The target is a WXG100 family type VII secretion target from Microbacterium.

Target sequence: MPHHVPPPDPVYGASDAWIADLVTSAIVIVREVVADLQVSVAALSALESRVSWEGPAARAFRSRADQLCGSGIQSADSLGAALDDLRTVRDRVWVILGDGGHG

Starting antibody Fv, numbered sequentially along each chain: VH: EVQLVESGGGLVQPGGSLRLSCAASGFTSSSRNMHWVRQAPGKGLEWVASIYRSTGRTYYADSVKGRFTISADTSKNTAYLQMNSLRAEDTAVYYCARDGLFQLYVFAYWGQGTLVTVSS VL: DIQMTQSPSSLSASVGDRVTITCRASQSIYNFLAWYQQKPGKAPKLLIYSASTLESGVPSRFSGSRSGTDFTLTISSLQPEDFATYYCQQDLSSSYTFGQGTKVEIK

Modelled complex:
């Protein structure tokens, strides 16, 4: 008698669980980018504080450094909002896949 | 200087209600995630509730779900915890906490705490 | 919910000792773990986030590490001001959970 075992269908919960893992991987990457921004902003701020003399060049450097730090801070804020969205998606996927109901 | 200041704690009878406030000041970004964490006398830390300011989503510990409501007023940089149907086991110091700009989803800033005592 | 099991519950050590505190997650939490220090009567203070990243202003004698679901806080040379209770916390889930705490006492 032929042993007919159909190919295992993906277990829908298990198959779709990689979607939550993929979103989690994206969260990890974005958090790493935010950490890199922190390092860059901190380094630039430290360099700015070491520029203590006055003059046109010092003022131009401080102005440019302030602008770059501000841009870095604004980028971190935007990435934080994106992370909130990603976590919302992941949490919704977890509920759909794992906590006993489809909705 | 950055600050989180809790208020609204006190003595309340079981079944009663309280509203806690957490005023944030000195932060460059006014719209970050806010959290409530409690600590019963002599016990460890317990997360209670969070509000994600960018999405407006709220999350609650199972122990308080249906009884507590977290909310925020962006114009005042203030988060609130409405606590209803209070029980003796809700007795704790309640801390508010906030994410850092870069330290996301961890409690980078904490208030001083406000004591809630639920007793007959 | 993701459970965080912290050990030991307490320990006593001498100034200069290497102290190790462990925290085990009930499932994979990647590097989504933070460590906090709390002194009596004070709010907790963030020490480490993302398992191993030191918060600004935290002394370099503190370090964090991960092996699978096991996380370790190490104090390389215990100082008198390190007398405190330490908590781990996972931030993978939006339903955050803490370990039960480890009280470090100076002998």
């Amino acid at each position: 008698m032929p042993h007919h075992v159909p190919p295992p269908d993906p277990v829908y919960g298990a198959s779709d669980a990689w979607i939550a893992d993929l979103v989690t991987s994206a969260i990890v990457i974005v958090r790493e980018v935010v950490a890199d921004l922190q390092v860059s902003v901190a380094a630039l701020s430290a360099l700015e504080s070491r520029v203590s003399w006055e003059g046109p060049a010092a003022r131009a450097f401080r102005s440019r450094a302030d602008q770059l730090c501000g841009s870095g801070i604004q980028s971190a804020d935007s990435l934080g909002a994106a992370l909130d969205d990603l976590r919302t998606v992941r949490d919704r996927v977890w509920v759909i896949l794992g906590d006993g109901g489809h909705g | 200087e950055v600050q989180l200041v809790e208020s609204g704690g006190g003595l309340v009878q079981p079944g009663g209600s309280l509203r806690l406030s957490c005023a944030a000041s000195g932060f460059t970004s006014s719209s970050r995630n806010m959290h409530w964490v409690r600590q019963a006398p002599g016990k460890g830390l317990e997360w209670v509730a969070s509000i994600y300011r960018s999405t407006g989503r709220t999350y609650y510990a199972d122990s308080v779900k249906g009884r507590f409501t977290i909310s925020a007023d962006t114009s005042k940089n203030t988060a609130y915890l409405q606590m209803n149907s209070l029980r003796a086991e809700d007795t704790a110091v309640y801390y508010c906490a906030r994410d850092g700009l870069f330290q996301l989803y961890v409690f980078a800033y904490w208030g001083q705490g406000t004591l809630v005592t639920v007793s007959s | 919910d993701i459970q965080m099991t912290q050990s030991p519950s307490s320990l006593s050590a001498s100034v200069g000792d290497r102290v190790t505190i462990t925290c085990r997650a009930s499932q994979s939490i990647y590097n989504f773990l933070a460590w906090y220090q709390q002194k009596p009567g004070k709010a907790p203070k963030l020490l480490i986030y993302s398992a191993s990243t030191l918060e600004s202003g935290v002394p370099s004698r503190f370090s964090g590490s991960r092996s699978g679901t096991d996380f370790t806080l190490t104090i390389s040379s215990l100082q008198p001001e390190d007398f405190a209770t330490y908590y781990c916390q996972q931030d993978l889930s939006s339903s955050y959970t803490f370990g039960q705490g480890t009280k470090v006492e100076i002998k």

All structures here are predicted, and the binding changes are computed from them rather than measured.

The first candidate makes the swap VH V106L in CDR-H3, where the valine only grazes target R31. It is predicted to impair binding. The leucine finds no lasting contact and VH L101 loses its packing on target D77, so the extra bulk may disturb the loop. The starting Fv remains the working design.

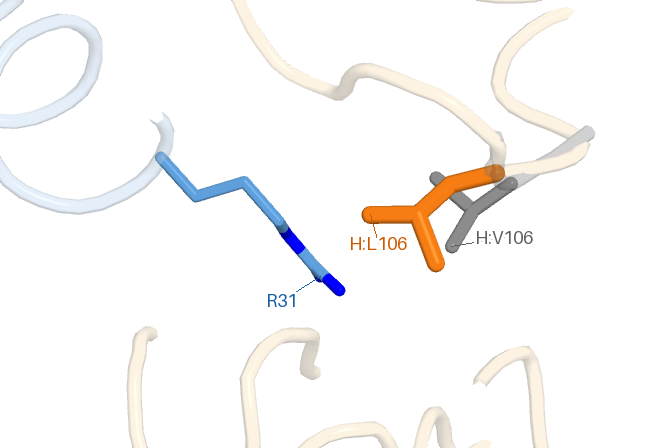
VH V106L beside target R31, with the old side chain in gray, the new one in orange and target residues in blue. Here and below, any dashes link polar atoms that lie close in one sampled model; the discussion ignores those that don't recur across predictions.

VH L101I changes a CDR-H3 leucine that rests against target I73, A76 and D77. The result is a predicted gain, and the swap enters the working design. Isoleucine keeps I73 and A76 and adds no new partner, so the contacts do not explain the gain. Branching closer to the backbone may suit the shape of this loop.

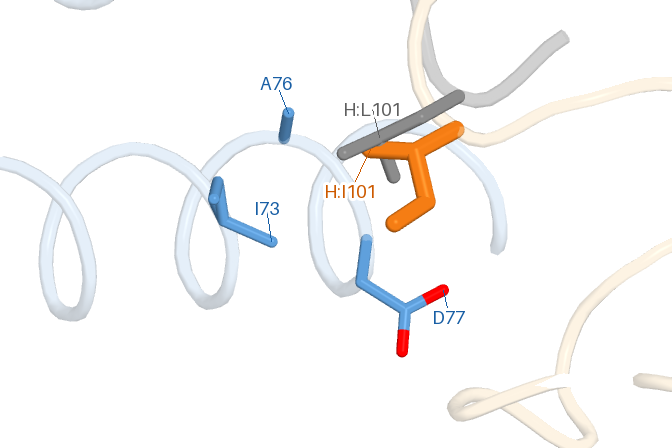
VH L101I with target I73, A76 and D77.

VL D91W replaces a CDR-L3 aspartate that forms a salt bridge with target R31 and, through its backbone, a hydrogen bond to target R87. The predicted loss is large, and the swap is dropped. The variant cannot be placed reliably on the target. Losing the charge pair while adding a bulky ring is a plausible cause.

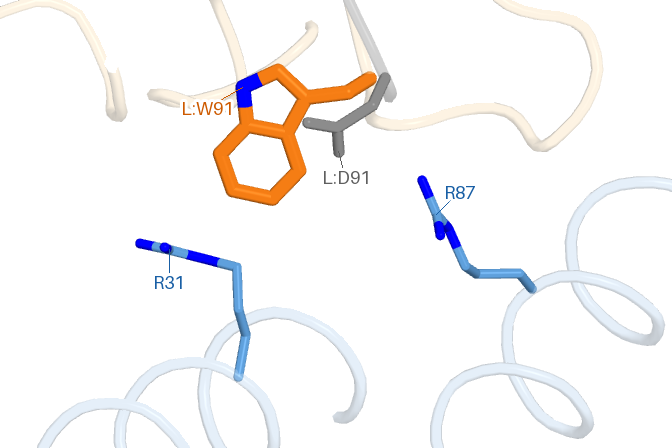
VL D91W with target R31 and R87.

In the same loop, VL S95H changes a serine that has no consistent contact with the target. It is predicted to be neutral and is not kept. Histidine does not engage the target either, which probably explains why it makes so little difference.

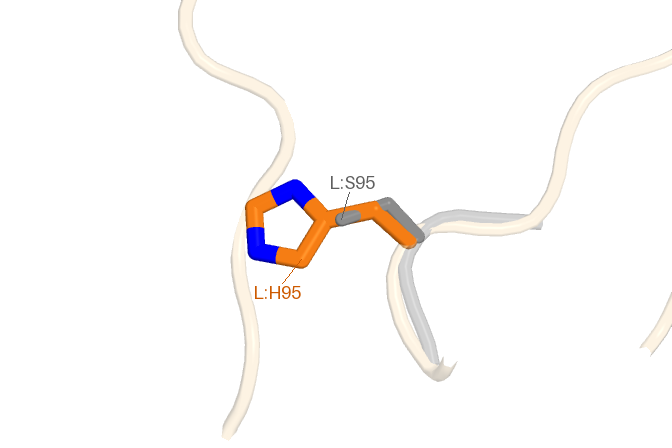
VL S95H, with no target residue near enough to draw.

VH S31E puts an acid in CDR-H1, where the serine just brushes target D77. This is predicted to be deleterious, so serine stays. Glutamate settles on no partner, and packing is lost between VH Y59 and target D91 and between VH L104 and target R31. A negative charge near D77 may be unwelcome.

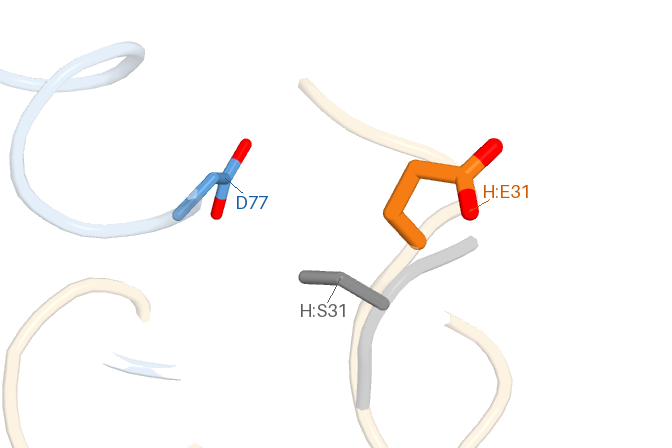
VH S31E near target D77.

VH Y105E replaces a CDR-H3 tyrosine that lies against target L83 and R87 and hydrogen-bonds to both the backbone and side chain of target D84. A predicted loss follows, leaving the working design unchanged. Glutamate still touches L83 and R87 and forms a salt bridge with R87. That apparently cannot make up for losing the bonds to D84 and bringing another acid near it.

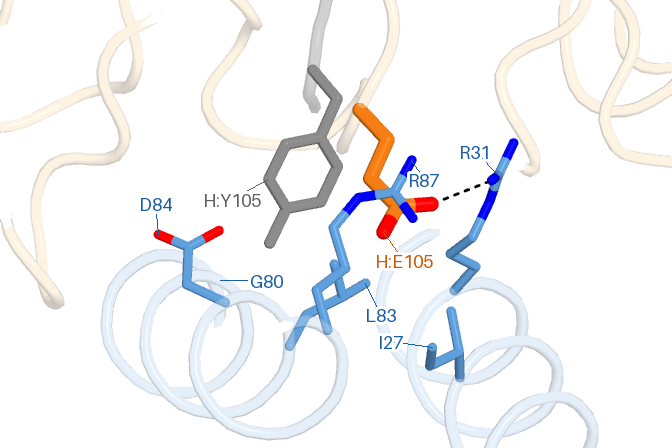
VH Y105E among target residues including L83, D84 and R87.

VL D91P returns to the aspartate that pairs with target R31 and bonds through its backbone to target R87. It is predicted to impair binding severely and is discarded. Proline preserves the backbone bond but has no charge to offer R31. Together with the tryptophan result, this suggests that the salt bridge matters, although proline may also distort the loop.

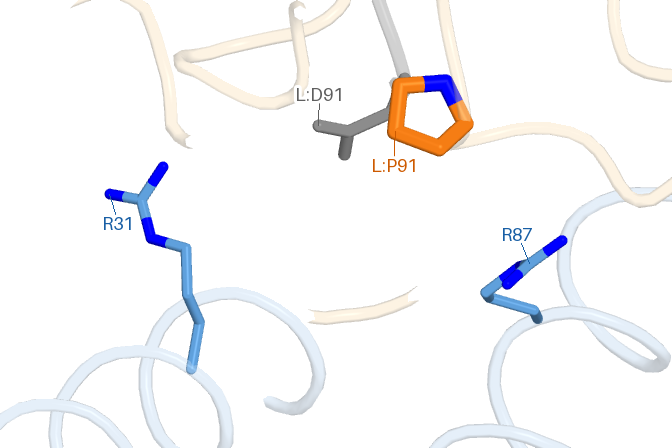
VL D91P with target R31 and R87.

VH F102I removes the CDR-H3 ring that sits against target L37, Q38, I73 and A76. The outcome is a large predicted loss, and phenylalanine is retained. No dependable bound arrangement emerges, so new contacts cannot be assigned. The smaller, branched side chain may be unable to cover this mostly nonpolar patch.

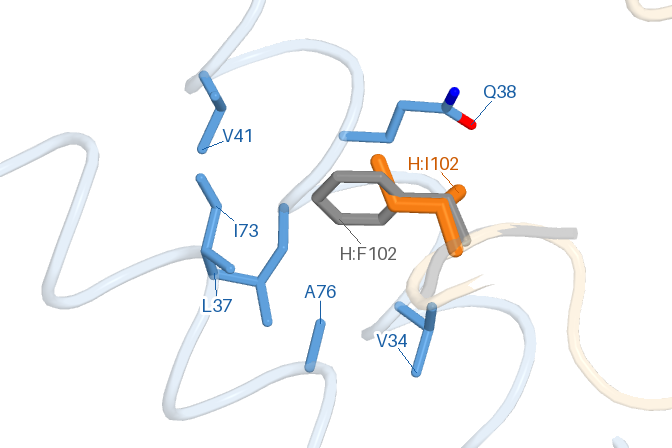
VH F102I laid onto the working design's pose, with target V34, L37, Q38, V41, I73 and A76.

VH L104V shortens a CDR-H3 leucine that touches target R31, V34 and L83 and hydrogen-bonds to R31 through its backbone. The swap is predicted to be neutral and is not carried forward. Valine keeps the backbone bond and contacts target G80 and L83, which seems to be a roughly even trade.

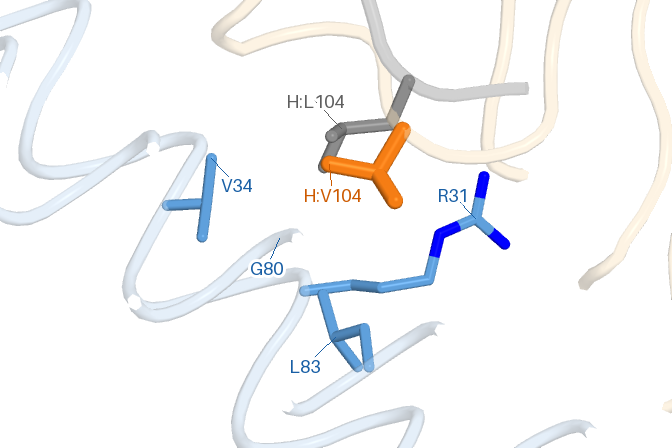
VH L104V with target R31, V34, G80 and L83.

VH Y105S puts a small side chain in place of the tyrosine that spans target L83, D84 and R87. It is predicted to be strongly deleterious and is set aside. Serine holds no stable contact, and VH S54 and T55 also lose their hold on target D84. The tyrosine may therefore help to seat CDR-H2 as well as making its own contacts.

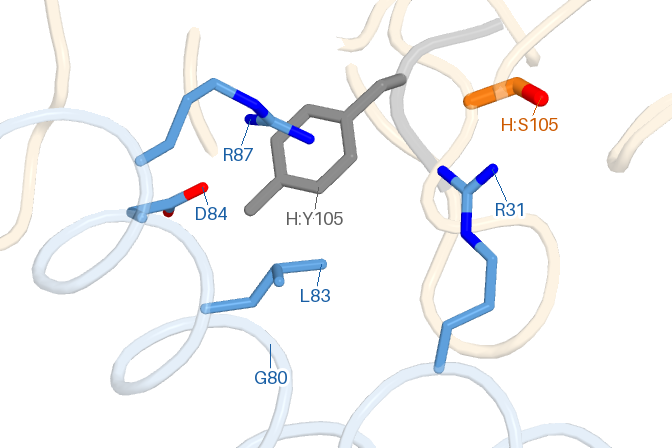
VH Y105S with target R31, G80, L83, D84 and R87.

VL L92F enlarges a CDR-L3 leucine whose steady contact in the working design is a hydrogen bond from its backbone to target R90. This candidate is predicted to improve binding and becomes the working design, with VH L101I still in place. Phenylalanine keeps the bond and reaches target T24 and W94. The ring probably buries surface that leucine covers poorly.

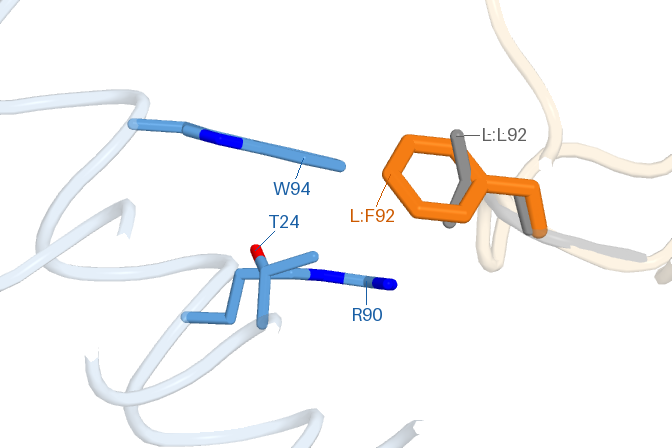
VL L92F with target T24, R90 and W94.

VL S50N alters a CDR-L2 serine at the edge of contact with target R31. Predicted binding is essentially unchanged, and serine stays. Asparagine hydrogen-bonds to R31, while VH L104 loses its contact with target L83. These changes may cancel, or the new bond may be worth little more than the bonds to water it replaces.

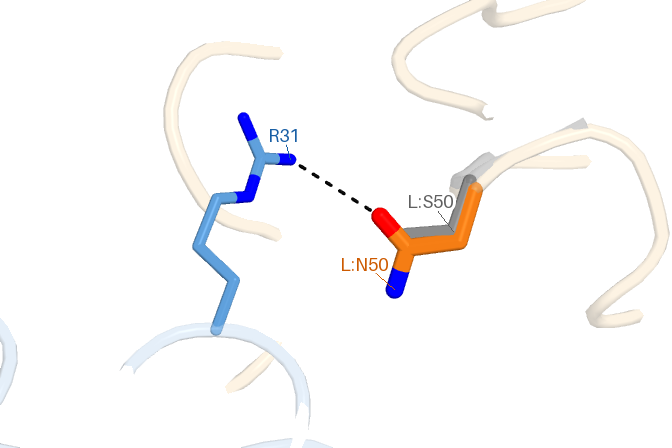
VL S50N beside target R31.

VH L104F places a ring where leucine meets target R31, V34 and L83 and makes its backbone bond to R31. It is predicted to impair binding and is not adopted. Phenylalanine lies against target V34, G80 and L83, but the backbone bond is gone. Since valine keeps that bond and is tolerated, the ring may be pushing the loop out of position.

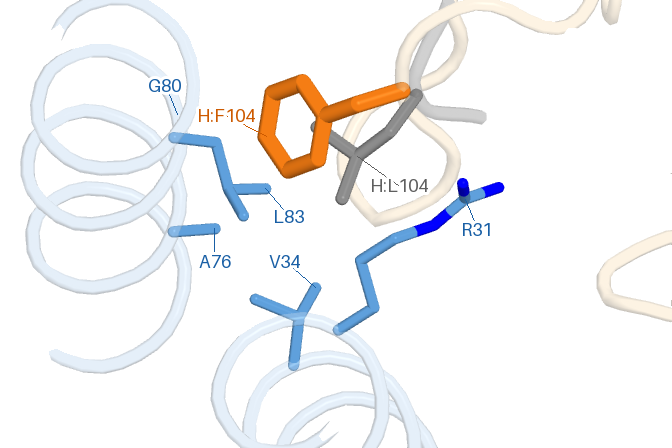
VH L104F with target R31, V34, A76, G80 and L83.

VH Y105R brings a positive charge to the site where tyrosine rests on target L83 and R87 and bonds to target D84. The predicted loss is large, so tyrosine remains. Arginine touches the same residues and forms a salt bridge with D84, but its charge sits close to that of R87. As with glutamate, attraction to one of these opposite charges probably comes with repulsion from the other.

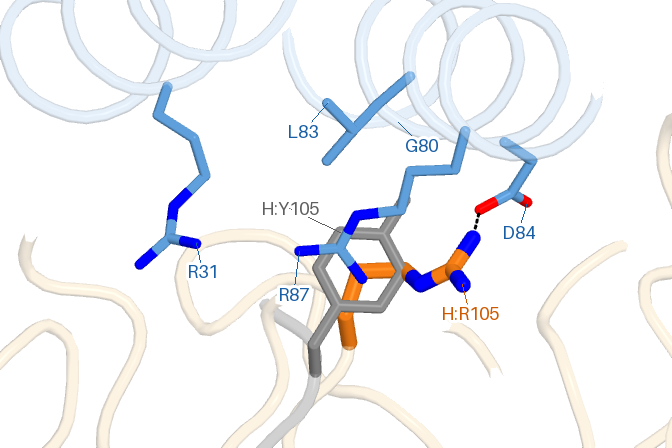
VH Y105R with target R31, G80, L83, D84 and R87.

VH F102H exchanges the phenylalanine on target L37, Q38, I73 and A76 for a smaller, polar ring. This is predicted to be highly deleterious and is left out. The pose is too uncertain to give contacts. Taken with the isoleucine result, it suggests that the patch needs a side chain that is both broad and nonpolar.

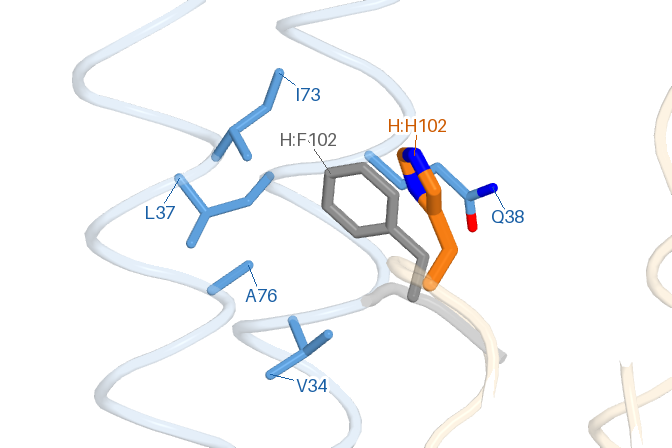
VH F102H laid onto the working design's pose, with target V34, L37, Q38, I73 and A76.

VH Y59S trims a CDR-H2 tyrosine that touches and hydrogen-bonds to target D91. The predicted effect is neutral, and the working design stays as it is. Serine has no persistent contact, but VH R57 now lies against target D91 and forms a salt bridge with it. This neighbor may compensate for the missing tyrosine.

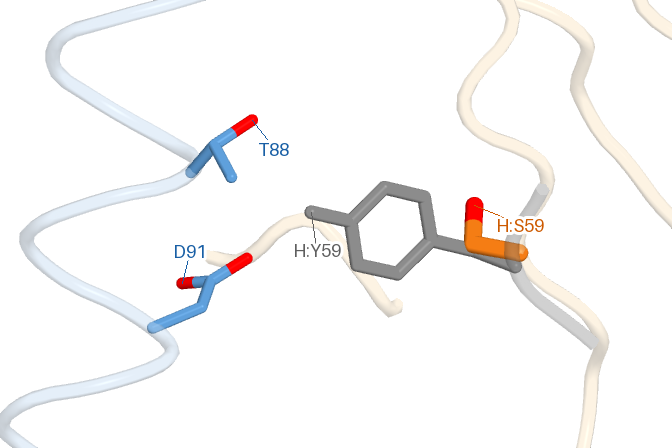
VH Y59S with target T88 and D91.

VH R32N replaces the CDR-H1 arginine that leans on target D77 and forms a salt bridge with it. Binding is predicted to be greatly impaired, and arginine is kept. Asparagine makes no sustained contact, VH I101 comes away from D77, and VH Y59 lets go of target D91. The arginine's reach and charge probably help to position VH.

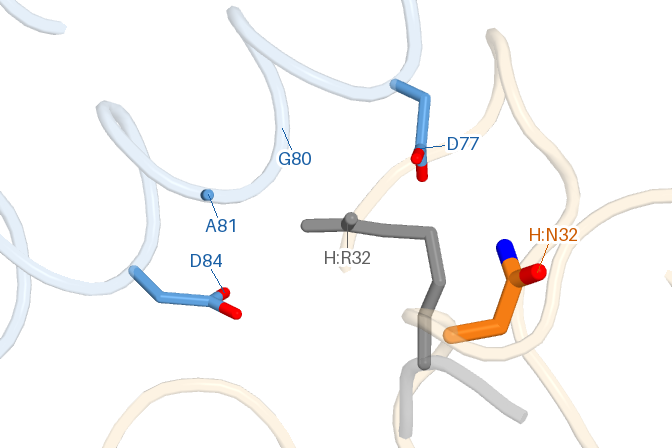
VH R32N with target D77, G80, A81 and D84.

The best design overall is VH L101I/VL L92F, a large predicted gain over the start, with a confidently modelled interface.

Its sequence: VH: EVQLVESGGGLVQPGGSLRLSCAASGFTSSSRNMHWVRQAPGKGLEWVASIYRSTGRTYYADSVKGRFTISADTSKNTAYLQMNSLRAEDTAVYYCARDGIFQLYVFAYWGQGTLVTVSS VL: DIQMTQSPSSLSASVGDRVTITCRASQSIYNFLAWYQQKPGKAPKLLIYSASTLESGVPSRFSGSRSGTDFTLTISSLQPEDFATYYCQQDFSSSYTFGQGTKVEIK

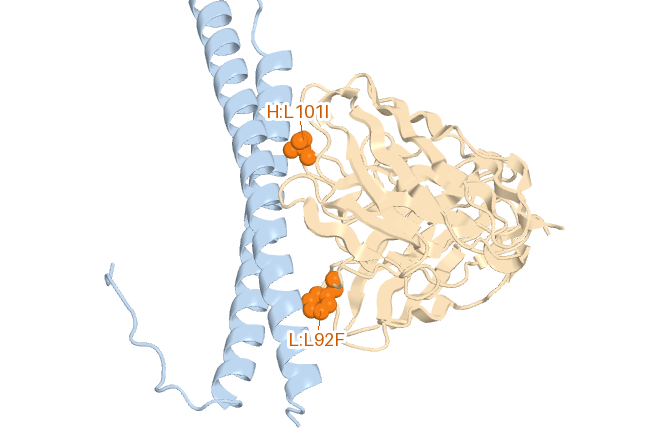
The whole complex, with the target in pale blue, the binder in pale orange and the side chains of VH L101I/VL L92F as orange spheres.

The predictions favor a binder that lays nonpolar side chains along the target's helices and pairs with the charges beside them. In CDR-H3, that means isoleucine over leucine at VH 101, phenylalanine at VH 102 for the patch around target L37 and I73, and leucine or valine at VH 104 with the backbone bond to target R31 intact. At VH 105 they favor tyrosine, which can cover target L83 and R87 and bond to target D84 without carrying a charge. Elsewhere they favor phenylalanine at VL 92 against target T24 and W94, and the salt bridges from VH R32 to target D77 and from VL D91 to target R31.

The predictions argue against removing either salt bridge, using a charged or tiny residue at VH 105, or putting a smaller or polar one at VH 102. They also disfavor extra bulk at VH 104 or VH 106 and an acid at VH 31. The swaps tried at VH 59, VL 50 and VL 95 are predicted to be neutral, so those positions appear more forgiving.